# Side-chain swaps in a nanobody against a bacterial RelE/ParE family toxin

The site on this type II toxin-antitoxin system RelE/ParE family toxin poses a problem of mixed chemistry. Hydrophobic side chains lie among acidic and basic ones, across strands, helices and a loop, so a binder must cover nonpolar surface while accommodating nearby charges.

Target sequence: MIDTGQIYKGRKHAIHGLVVNGKCRIIDFIEGLEEPDKKKVIALLKRTADLGLPKNTEKFKSLKGSGLYEFKSYQVRILCFFDREKVIILTHGFIKKRDKTPKREITKAEKLMREYSVWRKKE

Starting nanobody sequence: QVQLQESGGGLVQAGGSLRLSCAASGRISSLYEVGWFRQAPGTEREFVAAIIVLVEVTYYADSVKGRFTISIDKAKNTVYLQMNSLKPEDTAVYYCAAVRTITSRPPTYYWGQGTQVTVSS

Computed backbone of the complex, before any changes:
């Protein structure tokens, strides 16, 4: 049961998290971070929503060939995709252990994006 | 379920200050938004202030901007409303309200029982 939960609507973008079976996993992930990491992630998402996508690839980048993008904050990674120009859908977060994003995280986000697309068509 | 308990209301002279508290059962960080509404006799309930819990972004009604400040202490599961420069027009029952999530379905609002604020001239 897919839905979205609004996290923050800024001037440039609305940021939503995926809700699966009534639970928004990305909110739980962010709230579970150590305070310094949590504050930096929140600041990055808020600035993105208010001011637009970061130009710095150390903060935000495309995962070529997947339709996915990645927010980066120190060791924290959050995968996302767009629904229309202004809506950013966060799928999930993980802690970086290697320089490259693991295939399993990309596959997980791609599955979620496909499930979202099916749900969106029924709306 | 979310239960909300307001406190800190009372009688105060115009120009005075008062701080309201709203204690939430469970983890307040699981809520999307917590805010304050008020209702004077013979009027509709009106929005006062709100805070989006995760990002701590605040919103205020025009009538209270610059005088009221909403804040959150996540460790204490409590939201505060600091009311300064009070006017007789601020006299009302103040209600704490929360929204757990905003999804494609209509949101469920959780309400406290209210606390009376009376501002005398």
């Amino acid at each position: 049961m897919i839905d979205t939960g609004q996290i923050y609507k800024g001037r440039k973008h609305a940021i939503h998290g995926l809700v699966v079976n009534g639970k928004c996993r990305i909110i739980d992930f962010i709230e579970g971070l150590e305070e310094p990491d949590k504050k930096k992630v929140i600041a990055l998402l808020k600035r993105t929503a208010d001011l637009g996508l970061p130009k710095n690839t150390e903060k935000f980048k495309s995962l070529k060939g997947s339709g996915l993008y990645e927010f980066k904050s120190y060791q924290v990674r959050i995968l996302c995709f767009f629904d229309r120009e202004k809506v950013i859908i966060l799928t999930h977060g993980f802690i970086k252990k290697r320089d490259k994003t693991p295939k399993r995280e990309i596959t997980k986000a791609e599955k979620l994006m496909r499930e979202y697309s099916v749900w969106r068509k029924k709306e | 379920q979310v239960q909300l308990q307001e406190s800190g209301g009372g009688l105060v002279q115009a120009g005075g200050s008062l701080r309201l508290s709203c204690a939430a059962s469970g983890r307040i960080s699981s809520l999307y938004e917590v805010g304050w509404f008020r209702q004077a006799p013979g009027t509709e309930r009106e929005f006062v202030a709100a805070i989006i819990v995760l990002v701590e972004v605040t919103y205020y009604a025009d009538s209270v901007k610059g005088r009221f400040t909403i804040s959150i202490d996540k460790a204490k599961n409590t939201v505060y409303l600091q009311m300064n420069s009070l006017k007789p027009e601020d006299t009302a029952v103040y209600y704490c309200a929360a929204v757990r999530t905003i999804t494609s379905r209509p949101p469920t609002y959780y309400w406290g029982q209210g606390t009376q604020v009376t501002v005398s001239s």

All structures and outcomes here are computed, and none has been tested experimentally. Residues are numbered sequentially along each chain, without an antibody numbering scheme. Each candidate is compared with the reference, the best design up to that point.

## I52V and L54A

The first candidate shortens two side chains in the binder's CDR2 loop. The starting design has no reliable pose, so neither Ile52 nor Leu54 has known contacts. The predicted outcome for engagement of the target is a loss. The pose remains uncertain, leaving no structural explanation, and the starting design stays the reference.

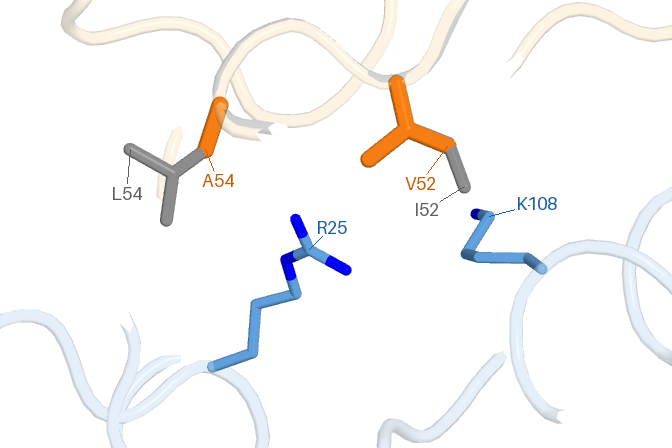
I52V and L54A near target Arg25 and Lys108, with the old binder laid onto the new pose and old side chains gray, new ones orange and target residues blue. The close-ups each come from a single predicted structure, whose polar contacts are dashed; the description keeps to bonds found in a majority of the models.

## I102P

This swap replaces Ile102 in CDR3, which likewise has no assignable contacts. Under I102P, predicted affinity moves sharply upward. A well-defined pose appears, with Pro102 against target Gly5, Cys24 and Ile27. Proline restricts the backbone and may hold the loop in a shape that fits this compact patch. The candidate becomes the reference.

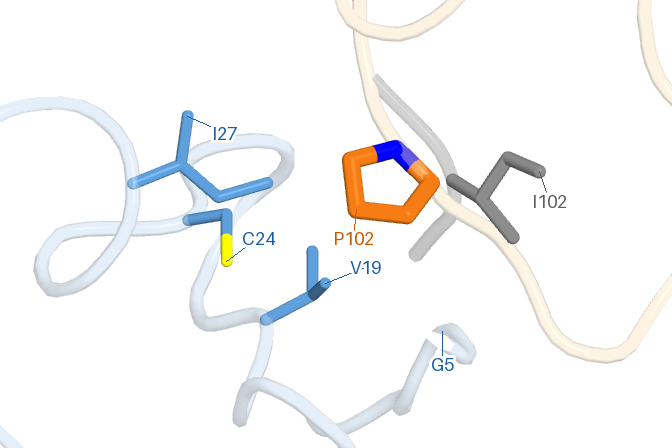
I102P with target Gly5, Val19, Cys24 and Ile27, the old binder laid onto the new pose.

## L54F

Leu54 in CDR2 rests against target Ile30, Glu31 and Ile42. The binder with L54F is predicted to underperform the reference by a wide margin. Its pose is no longer reliable, perhaps because a rigid aromatic ring fits this helical surface less well than leucine does.

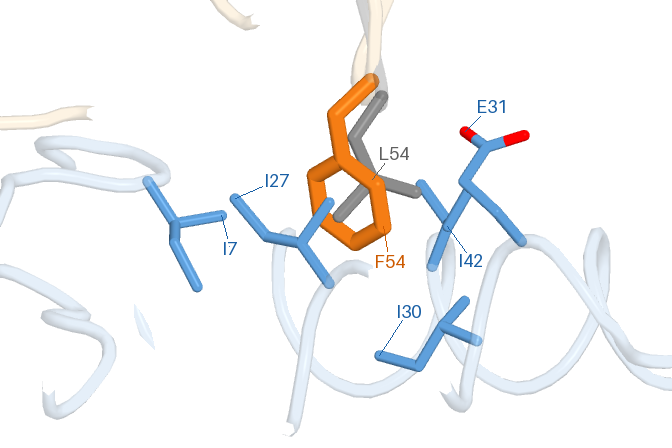
L54F with target Ile7, Ile27, Ile30, Glu31 and Ile42.

## T108P

Thr108 in CDR3 has no lasting contact with the target. The modelled outcome of T108P is a loss. Pro108 also makes no lasting contact, but binder Thr103 loses its hydrogen bond to target Asp3, while binder Thr101 gains packing on target Lys23. This suggests an indirect effect through loop shape.

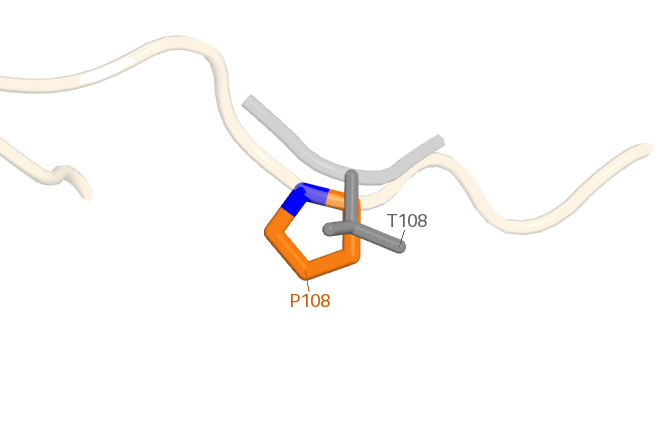
T108P, with no target residue close enough to be drawn.

## Y32P and L54F

Tyr32 in CDR1 hydrogen-bonds to the backbone of target Gln6, and Leu54 contacts target Ile30, Glu31 and Ile42. Under these swaps, computed affinity falls steeply. No dependable pose remains. Proline cannot supply tyrosine's hydrogen bond, but L54F alone already unsettles the pose, so the cost of Y32P is unknown.

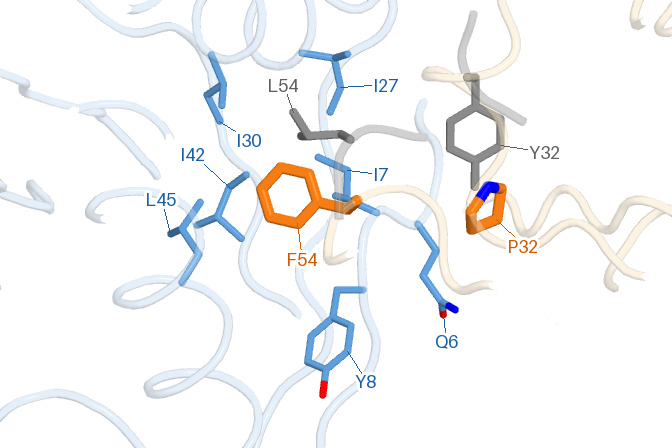
Y32P and L54F with target Gln6, Ile7, Tyr8, Ile27, Ile30, Ile42 and Leu45.

## V55S and P102R

Val55 in CDR2 packs against target Ile7 and Lys46, with a backbone hydrogen bond to the latter. Pro102 covers target Gly5, Cys24 and Ile27. The doubly swapped binder is predicted to fall far short of the reference. Its pose is undefined. Both swaps put polar groups where nonpolar side chains sat, and either could be responsible.

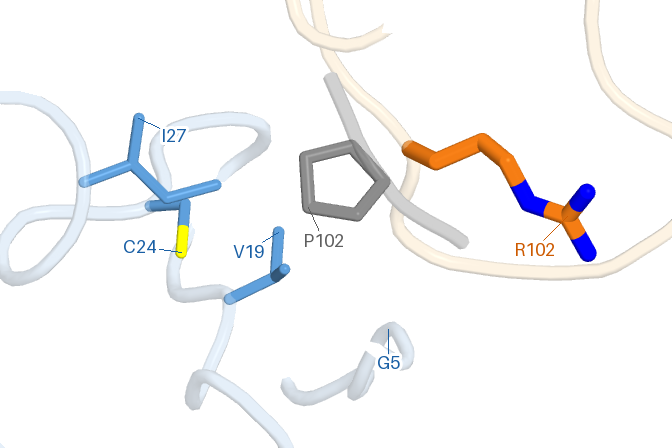
P102R with target Gly5, Val19, Cys24 and Ile27, the variant laid onto the earlier design's pose.

## T101S and S104K

In CDR3, Thr101 touches target Val19 and hydrogen-bonds to the Gly22 backbone. Ser104 bonds to target Asp3 through both side chain and backbone, and pairs backbones with Thr4. The predicted outcome is a large loss.

Ser101 keeps its bond but gives up Val19, which binder Pro102 now contacts. Lys104 keeps the backbone bonds and packs against target Thr4 and Trp119, but loses the side-chain bond to Asp3 and approaches target Arg120. The missing bond and charge repulsion are plausible causes, although the swaps are not separated.

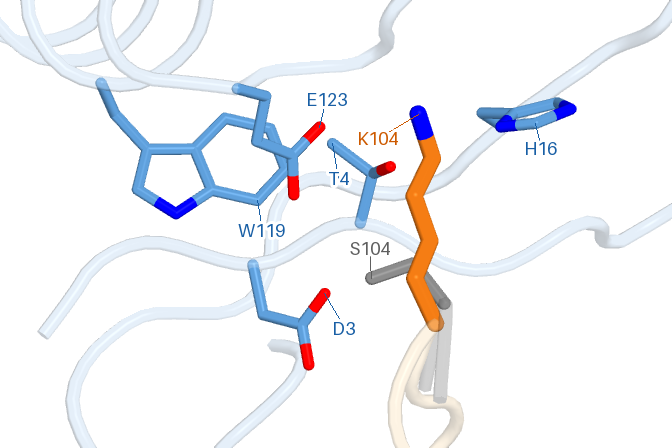
S104K with target Asp3, Thr4, His16, Trp119 and Glu123.

## T101V

This swap changes only Thr101, which contacts target Val19 and bonds to the Gly22 backbone. Under T101V, predicted affinity rises. Val101 merely grazes target Val19, Gly22, Lys23 and Cys24, while binder Pro102 gains packing on Val19. The hydroxyl's bond is apparently dispensable, and a similarly shaped nonpolar residue may let the neighboring proline settle better. The candidate becomes the reference.

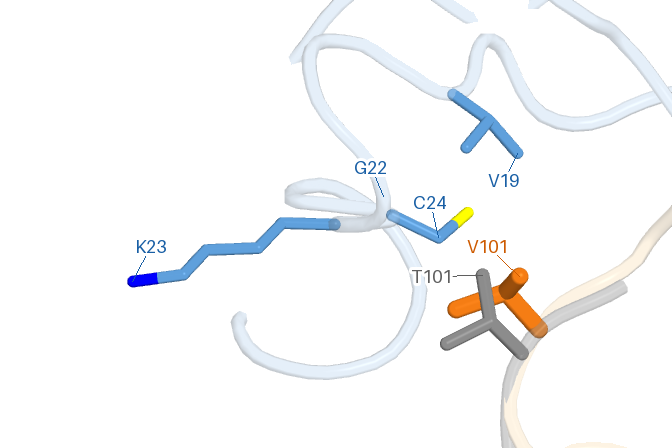
T101V with target Val19, Gly22, Lys23 and Cys24.

## S104T

Ser104 hydrogen-bonds to target Asp3 and Thr4. The binder with S104T is expected to underperform the reference. Thr104 retains all these bonds, so the contacts do not explain the decline. The added methyl group may strain the local geometry.

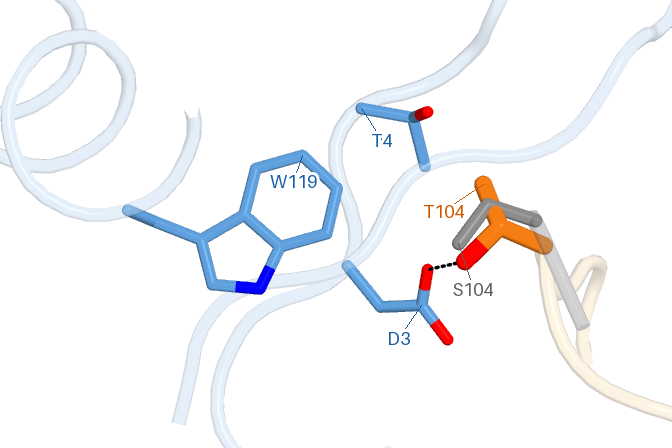
S104T with target Asp3, Thr4 and Trp119.

## L54F and R100L

Leu54 lies against target Ile30, Glu31 and Ile42, while Arg100 in CDR3 has no persistent contact. The computed outcome of the pair is a large loss.

A pose survives, with Phe54 keeping Ile30 and Glu31 but trading Ile42 for Ile7 and Ile27. Leu100 makes no persistent contact. Binder Val101 gains target Gly22, but binder Ser29, Tyr32 and Pro102 lose packing on target Glu31, Gln6 and Val19, respectively. The ring may displace the binder, in keeping with its earlier results, though R100L could contribute.

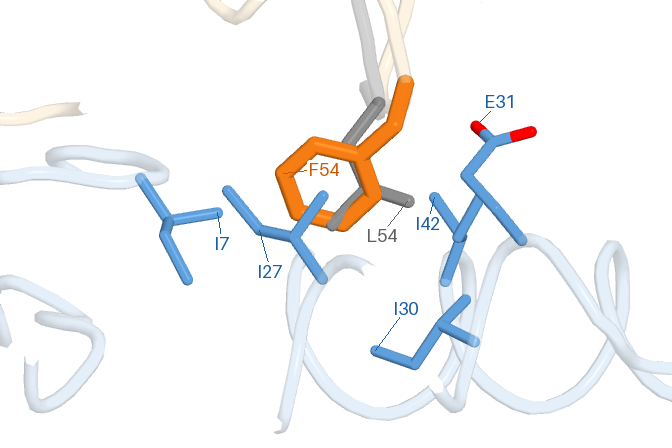
L54F with target Ile7, Ile27, Ile30, Glu31 and Ile42.

## R100E

This swap reverses the charge of Arg100, which has no stable target partner. Under R100E, modelled affinity moves downward. Glu100 finds no partner either, so direct contacts offer no explanation. Longer-range repulsion from acidic target residues such as Asp28 is one possibility.

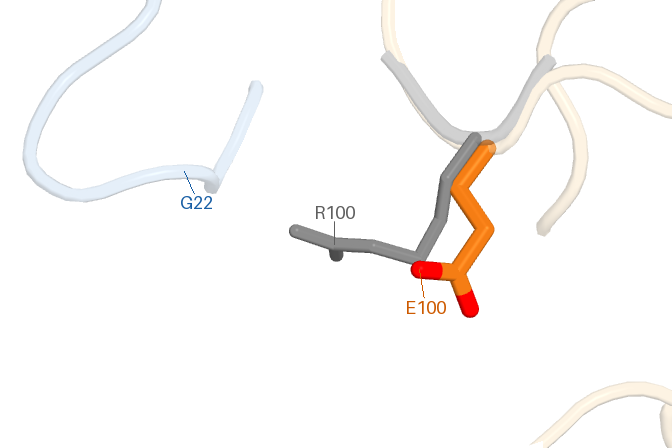
R100E with target Gly22.

## V55W

Val55 now packs against target Ile7, Tyr8 and Lys46 and keeps its backbone bond to Lys46. The binder with V55W is predicted to be much weaker than the reference. It has no reliable pose, probably because the indole is too large for the space that valine fills.

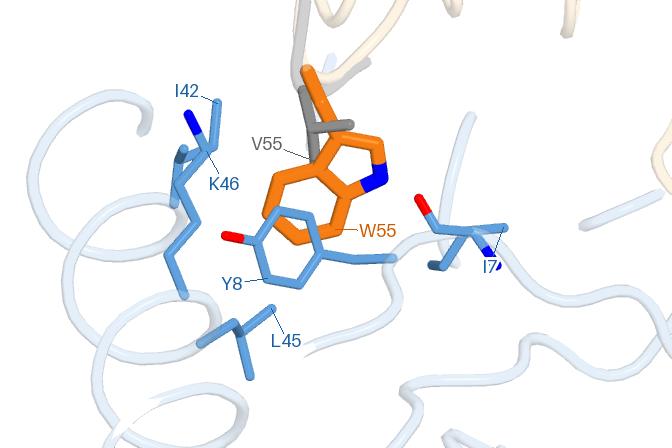
V55W with target Ile7, Tyr8, Ile42, Leu45 and Lys46.

## S30R and E33Q

Neither Ser30 nor Glu33, both in CDR1, holds a steady contact with the target. The predicted outcome of swapping both is an improvement. Arg30 packs against target Asp28 and forms a salt bridge with it, Gln33 remains unengaged, and binder Leu54 gains target Ile7. The salt bridge is an attractive explanation, but removing the negative charge at position 33 may also help. The candidate becomes the reference, carrying both swaps.

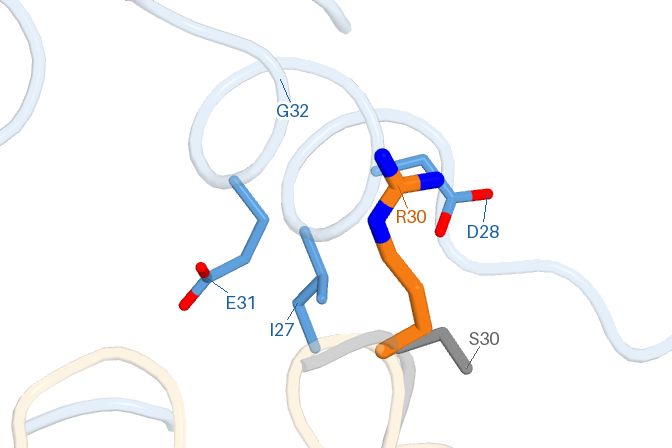
S30R with target Ile27, Asp28, Glu31 and Gly32.

## V101Y

In this reference, Val101 packs against target Val19. Under V101Y, predicted affinity barely moves. Tyr101 reaches target Lys23, Cys24 and Asp28, hydrogen-bonding to the last. Binder Arg100 takes over the Asp28 salt bridge from Arg30, and binder Ser29 bonds to target Glu31. However, binder Tyr32 and Leu54 lose packing on target Gln6 and Ile7. Gains and losses appear to cancel, and Val101 is retained.

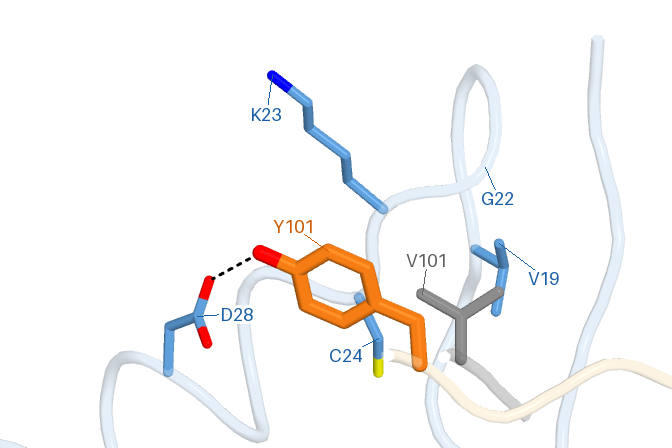
V101Y with target Val19, Gly22, Lys23, Cys24 and Asp28.

## I52M

Ile52 in CDR2 only brushes target Ile7. The binder with I52M roughly matches the reference in predicted binding. Met52 brushes target Gln6 instead, while binder Leu54 loses target Ile7 and binder Arg105 loses its salt bridge to target Asp3. Those contacts may be marginal or offset elsewhere. The reference is unchanged.

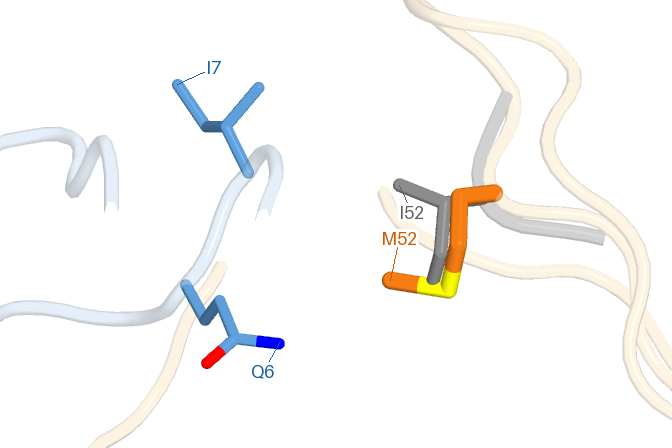
I52M with target Gln6 and Ile7.

## The best design and what the target favors

The best design carries I102P, T101V, S30R and E33Q. It has a confidently modelled interface and is predicted to bind far better than the starting nanobody.

Final sequence: QVQLQESGGGLVQAGGSLRLSCAASGRISRLYQVGWFRQAPGTEREFVAAIIVLVEVTYYADSVKGRFTISIDKAKNTVYLQMNSLKPEDTAVYYCAAVRVPTSRPPTYYWGQGTQVTVSS

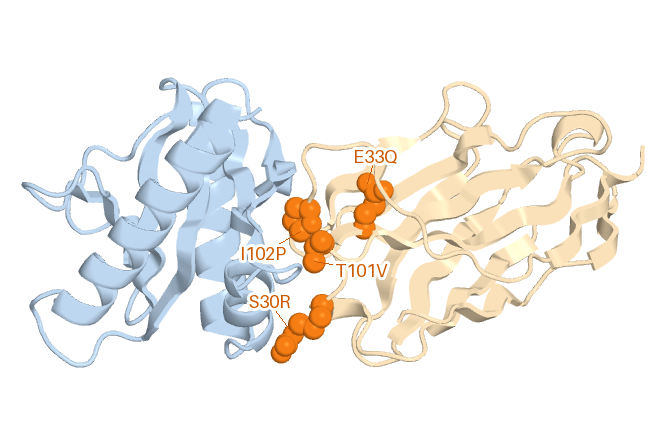
The final complex, with the target pale blue, the binder pale orange and side chains that differ from the start as orange spheres.

In CDR3, the predictions favor proline at position 102, against target Gly5, Val19, Cys24 and Ile27. Beside it, position 101 does better with valine than threonine and tolerates tyrosine. Binder Thr103, Ser104 and Arg105 supply polar partners for target Asp3, with serine preferred to threonine at 104. Arg100, which bonds to the target Gly22 backbone in the final model, is preferred to glutamate.

In CDR2, the predictions favor moderately sized aliphatic residues: Leu54 against target Ile7, Ile30, Glu31 and Ile42, and Val55 against Ile7, Tyr8 and Lys46. Binder Tyr32 engages target Gln6, while Arg30 and framework Lys74 offer positive charge to target Asp28 and Glu31. Arg30 is tested only alongside Gln33, and Lys74, which also lies near target Lys38, is never varied.

The models argue against bulky aromatics at binder positions 54 and 55, negative charge at 100 and proline at 108. Serine at 55 or 101, arginine at 102 and lysine at 104 are also suspect, although each appears only in a paired swap.